Mutating a minibinder against the DH domain of Rho guanine nucleotide exchange factor 15

The target is the DH domain of human Rho guanine nucleotide exchange factor 15.

Target sequence: RMQESLFEVVTSEASYLRSLRLLTDTFVLSQALRDTLTPRDHHTLFSNVQRVQGVSERFLATLLSRVRSSPHISDLCDVVHAHAVGPFSVYVDYVRNQQYQEETYSRLMDTNVRFSAELRRLQSLPKCERLPLPSFLLLPFQRITRLRMLLQNILRQTEEGSSRQENAQKALGAVSKIIERCSAE

Starting minibinder: EKLSPKTAARQLRLYILFMVGPKLTEEQREEIRSAPFEEVKEIFKELLGERFKDDPELMEAFLSA

Here is the predicted structure of the unmutated complex.
Amino acid sequence: RMQESLFEVVTSEASYLRSLRLLTDTFVLSQALRDTLTPRDHHTLFSNVQRVQGVSERFLATLLSRVRSSPHISDLCDVVHAHAVGPFSVYVDYVRNQQYQEETYSRLMDTNVRFSAELRRLQSLPKCERLPLPSFLLLPFQRITRLRMLLQNILRQTEEGSSRQENAQKALGAVSKIIERCSAE
Amino acid sequence: EKLSPKTAARQLRLYILFMVGPKLTEEQREEIRSAPFEEVKEIFKELLGERFKDDPELMEAFLSA
Repeated sequence: RMQESLFEVVTSEASYLRSLRLLTDTFVLSQALRDTLTPRDHHTLFSNVQRVQGVSERFLATLLSRVRSSPHISDLCDVVHAHAVGPFSVYVDYVRNQQYQEETYSRLMDTNVRFSAELRRLQSLPKCERLPLPSFLLLPFQRITRLRMLLQNILRQTEEGSSRQENAQKALGAVSKIIERCSAE
Repeated sequence: EKLSPKTAARQLRLYILFMVGPKLTEEQREEIRSAPFEEVKEIFKELLGERFKDDPELMEAFLSA
């Protein structure tokens, strides 16, 4: 049961990263879509999502390295904690800017026919599985919230006084602080 | 642990405006931007509940704040 919860941290991060790569490859890096936008609007619409992707890539690589070193996962919460106190700050930047991201998206959908037409075309590609651009752009906050829920579940399964409990508590605290900072001024 | 009401409200308005905003009038968008948090929760459940029914833990995090 503990093993399933630890493994879920890894598999859910891999799934999340696949979605970020799809967002990047299909929309962020599309020249056809970029040609419908000013450079400023493109930058505001996509924000620092490529930096978020890079952090997810490094986080997953570290998680996989831990899993590959032993057939039984001893702990992953120290890895989560290390990323939450440093690299995960990109999530705060991303989420704080989502207001501007949404305002830009809404304006573009209202006023830029070339953008909305090309976006609709890209969203119809089979690889997108009928998911619209906004559903991809909303993923980073959902991910950090889900990661906290996974850590809460892991913590409930740790033995009182154990090093695993300490690591889970530290990771949970650090991720919770990331989430709180997303709304702070 | 729950999301703070401020965080939850901000994110729920963002989700509504992002996902359904293009189908709304500008007046309806302004209502969402200014609506009290309890009203925003009801709008979210009505318009987006079906899209998030497969992730009940995330829904609970937002709605229980």

All structures and outcomes here are computed predictions, not laboratory measurements.

1. Q: Binder M19 rests against target P134, S135 and L138, and binder R29 forms a salt bridge with target D110. What does M19I/R29K do?
A: The pair is predicted to diminish binding, so the starting design remains the running best. K29 keeps the salt bridge and adds a hydrogen bond to target S106, but I19 reaches only target L138. The shorter, branched isoleucine may cover this patch less well, though neither mutation is tested alone.

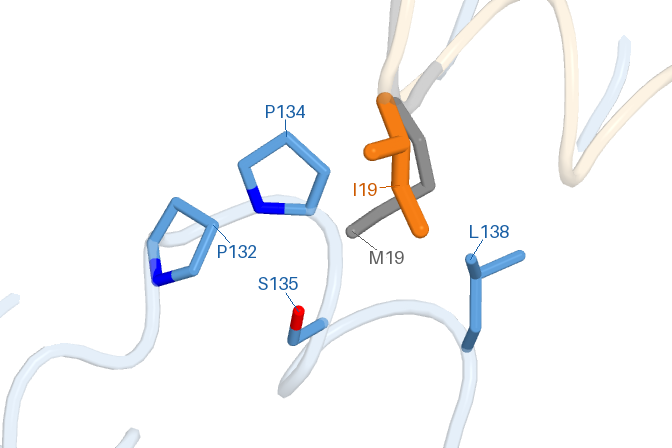
Binder M19I beside target P134, S135 and L138, with the old side chain gray, the new one orange and target residues blue. These views use one predicted model apiece and draw its polar contacts as dashes; the text follows the consensus of the predictions, so the two can differ.

2. Q: Binder E1 hydrogen-bonds to target S176, Y15 touches target L138 and Q142, and F18 sits among target Q101, E102, Y105, P134, L137 and L138. How does E1N/Y15F/F18Y fare?
A: It is inferior by the score and is dropped. Y18 keeps its neighbors and hydrogen-bonds to target Q101 and the E102 backbone, while F15 packs as before and N1 loses the bond to target S176. The new bonds may not repay the cost of burying a hydroxyl.

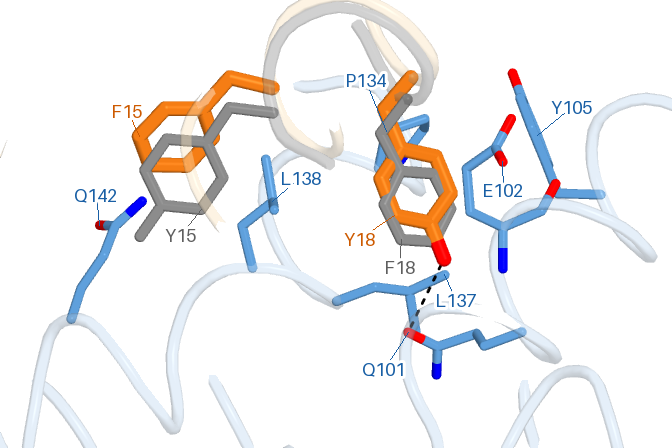
Binder F18Y and Y15F with target Q101, E102, Y105, L138 and Q142.

3. Q: Binder Q11, in the first helix, leans on target F141. What if it changes along with the ring beside target P134 and L137, in Q11I/F18H?
A: This is predicted to be severely damaging, and the binder can no longer be placed reliably. With no contacts to inspect, one guess is that polar histidine suits the partly hydrophobic site poorly.

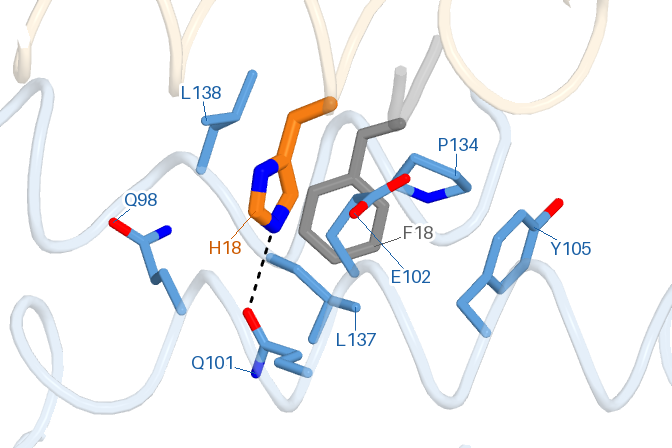
Binder F18H among target Q101, E102, Y105, P134, L137 and L138.

4. Q: Binder R10 hydrogen-bonds to the backbone of target V95 and R96, and E1 to target S176. What comes of making both hydrophobic with E1M/R10F?
A: The change is expected to hurt. F10 lies against target V95, Q99, F141, C182 and S183, and the M1 backbone bonds to target R148. However, binder T7, L14 and F18 lose touch with target F141, E102 and Y105, respectively, suggesting that the first helix sits less snugly.

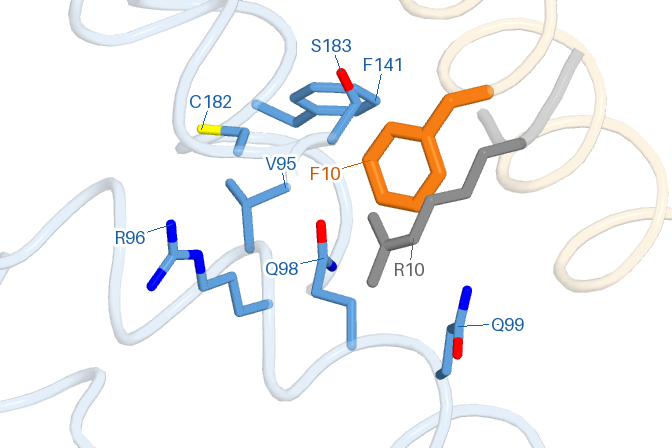
Binder R10F near target V95, Q99, F141, C182 and S183.

5. Q: Binder P22 meets target Y105 and M109. What happens when it and the backbone-bonding R10 are replaced in R10W/P22I?
A: The variant is far inferior by the score and yields no trustworthy arrangement of the complex. Proline may set a local backbone shape that isoleucine cannot reproduce, but this step cannot separate the two mutations.

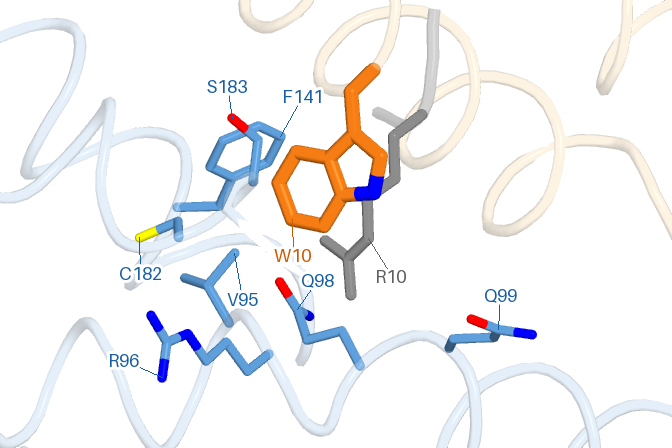
Binder R10W with target V95, R96, Q99, F141 and S183.

6. Q: Binder E1 and R10 supply hydrogen bonds to the target, while F18 fills the site by target L137 and L138. How does E1Q/R10L/F18D compare?
A: It is predicted to diminish binding sharply, leaving the binder's placement uncertain. Aspartate is a plausible cause, since it would bring a negative charge to hydrophobic residues and the acidic target E102. The starting design is still the running best.

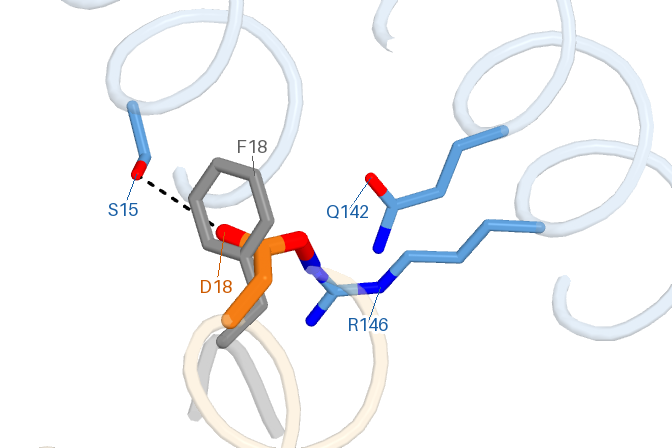
Binder F18D, with the earlier binder overlaid on the variant's pose, and target S15, Q142 and R146.

7. Q: Binder T7 touches target F141 and hydrogen-bonds to target S183, while E1 bonds to target S176. What is the effect of E1Q/T7L?
A: It is predicted to boost binding and becomes the running best. L7 gives up the hydrogen bond but nestles against target F141, I179, C182 and S183, while Q1 only grazes target R148 and Q152. Binder R10 shifts to the backbone of target C182, and Q11 gains a bond to target Q98. Leucine's fuller hydrophobic packing is the likeliest explanation, though it is not isolated.

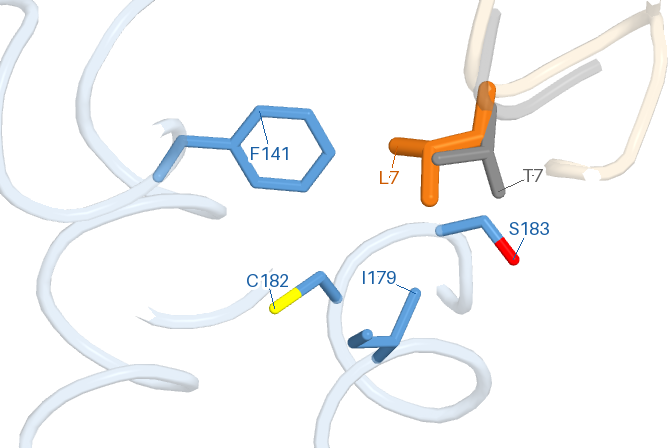
Binder T7L beside target F141, I179, C182 and S183.

8. Q: Binder Y15 now touches target L138 and bonds to target Q142, F18 occupies its usual site, and L58, in the fourth helix, meets target Q142 and T145. What about Y15M/F18M/L58F?
A: The trio is superior by the score and is carried forward. M15 touches target L138, M18 contacts target Q101, E102, P134 and L137, and F58 meets target Q142. These contacts are sparser than before and do not explain the gain, although flexible methionines might fit with less strain.

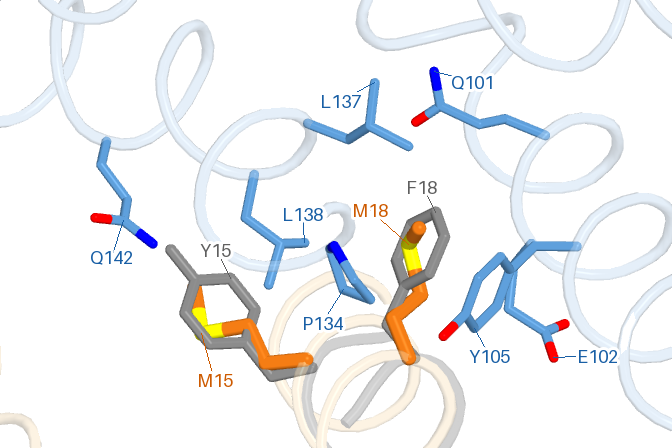
Binder F18M and Y15M with target Q101, E102, P134, L137, L138 and Q142.

9. Q: Binder R10 now bonds to the backbone of target C182 and S183, and E26, in the second helix, lies near the similarly charged target D110. Where does R10W/E26N lead?
A: It is predicted to be tolerated, with no clear gain, and is not kept. W10 rests on target V95, and N26 only skims target D110. Any relief of repulsion may be offset as binder L7 loses target C182 and S183. Tryptophan's tolerance here casts suspicion on P22I in step 5, though the surrounding sequence differs.

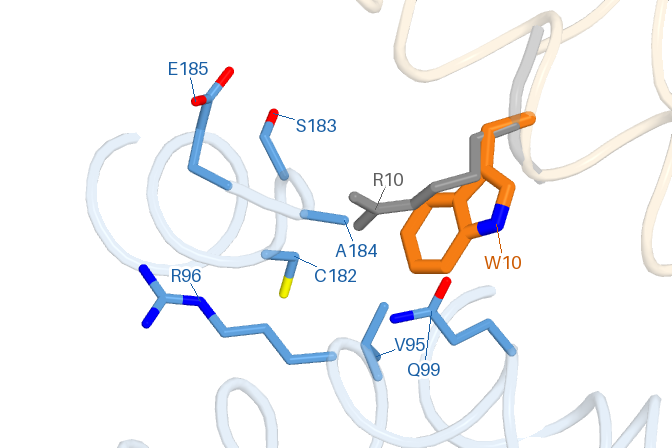
Binder R10W near target V95, R96, C182, S183 and E185.

10. Q: Binder Q1 lies against target Q152, and R10 still holds the target backbone. What does Q1H/R10W give?
A: It is about level by the score, so the running best stands. The H1 backbone bonds to target Q152, and W10 again meets target V95. Gains and losses may cancel: binder L14 picks up target L138, while L7 loses target I179 and C182.

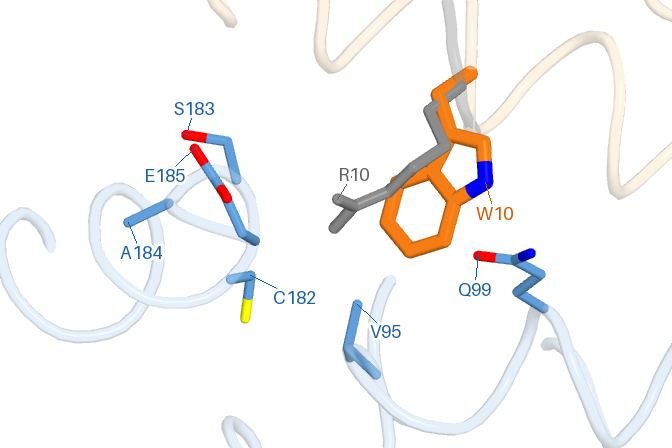
Binder R10W beside target V95, Q99, C182 and S183.

11. Q: Binder L3, in the opening loop, and F62, in the fourth helix, both touch target F141. How does L3M/F62L turn out?
A: The pair is predicted to be advantageous and joins the running best. Both new side chains stay on target F141, and binder F58 now reaches target F141 and T145 too. Removing the bulky ring at binder position 62 may give F58 room to settle.

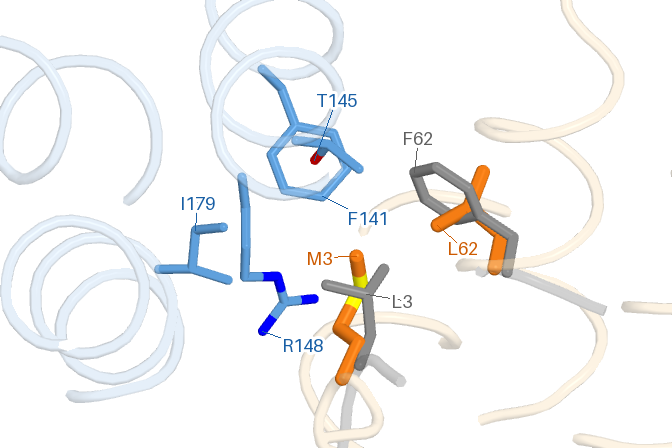
Binder L3M and F62L with target F141, T145, R148 and I179.

12. Q: Binder L14 contacts target Q98 and E102, M19 contacts target P134, S135 and L138, and I32 has no consistent target partner. What follows from L14I/M19L/I32V?
A: It is expected to help slightly and is kept. I14 adds target Q99, L19 holds target P134 and L138, and V32 still lacks a lasting contact. Unlike isoleucine in step 1, leucine preserves the contact with target P134, which may matter, but the small gain cannot be assigned to one mutation.

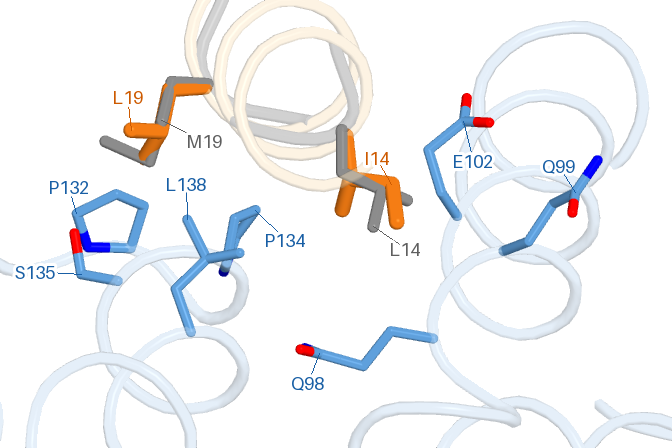
Binder L14I and M19L with target Q98, Q99, E102, P134 and L138.

13. Q: Binder M18 now touches target E102, Y105, P134 and L137, while F58 spans target F141, Q142 and T145. What does M18V/F58H do?
A: It is predicted to be damaging and is set aside. V18 trades target L137 for L138. H58 hydrogen-bonds to target T145, but both it and binder L62 lose target F141. The new bond probably cannot make up for the lost hydrophobic packing.

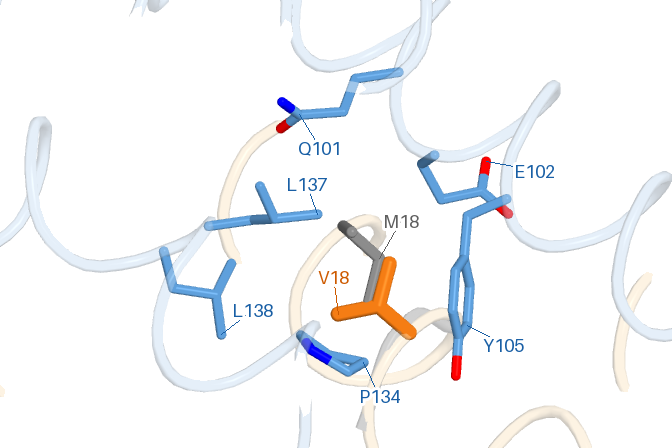
Binder M18V among target E102, Y105, P134, L137 and L138.

14. Q: Binder Q11 bonds to target Q98 and touches target F141, while I14 lies along target Q98, Q99 and E102. How do the aromatic rings of Q11F/I14Y fare?
A: They are inferior by the score. F11 contacts target Q98, L138 and F141 without the hydrogen bond, and Y14 bonds to target Q101 and the L137 backbone. Meanwhile binder M15, M18 and F58 lose target L138, L137 and F141, respectively, suggesting that the rings crowd out their neighbors.

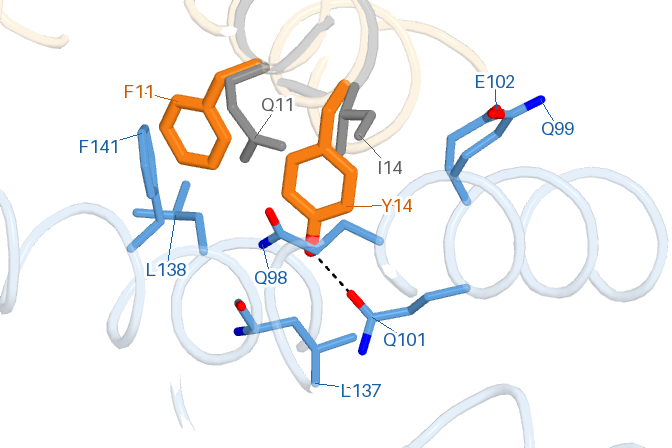
Binder I14Y and Q11F with target Q98, Q101, L137, L138 and F141.

The overall best comes from step 12 and carries E1Q/L3M/T7L/L14I/Y15M/F18M/M19L/I32V/L58F/F62L. It is far superior to the start by the score, with a confidently predicted interface.

Final sequence: QKMSPKLAARQLRIMILMLVGPKLTEEQREEVRSAPFEEVKEIFKELLGERFKDDPEFMEALLSA

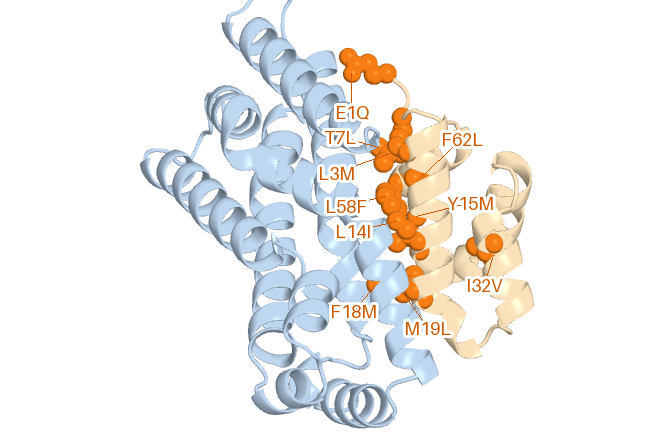
The whole final complex, with the target pale blue, the binder pale orange and side chains that differ from the start as orange spheres.

What does this target want from a binder? The predictions favor hydrophobic cover for target F141, supplied by binder M3, L7, F58 and L62, with L7 extending to target I179 and C182. Around target P134, L137 and L138, they favor the adaptable nonpolar side chains of binder M15, M18 and L19, with I14 alongside. The favored design also has hydrogen bonds from binder Q11 to target Q98 and from R10 to the target C182 backbone, though R10 appears replaceable. Binder R29 and R33 form salt bridges with target D110 and E102, respectively.

The predictions disfavor polar or charged residues at binder position 18, paired aromatic rings at 11 and 14, valine at 18 together with histidine at 58, and possibly the loss of binder P22. Since the mutations come in groups, these preferences are inferences, but extra hydrogen bonds repeatedly fail to help when existing packing is lost.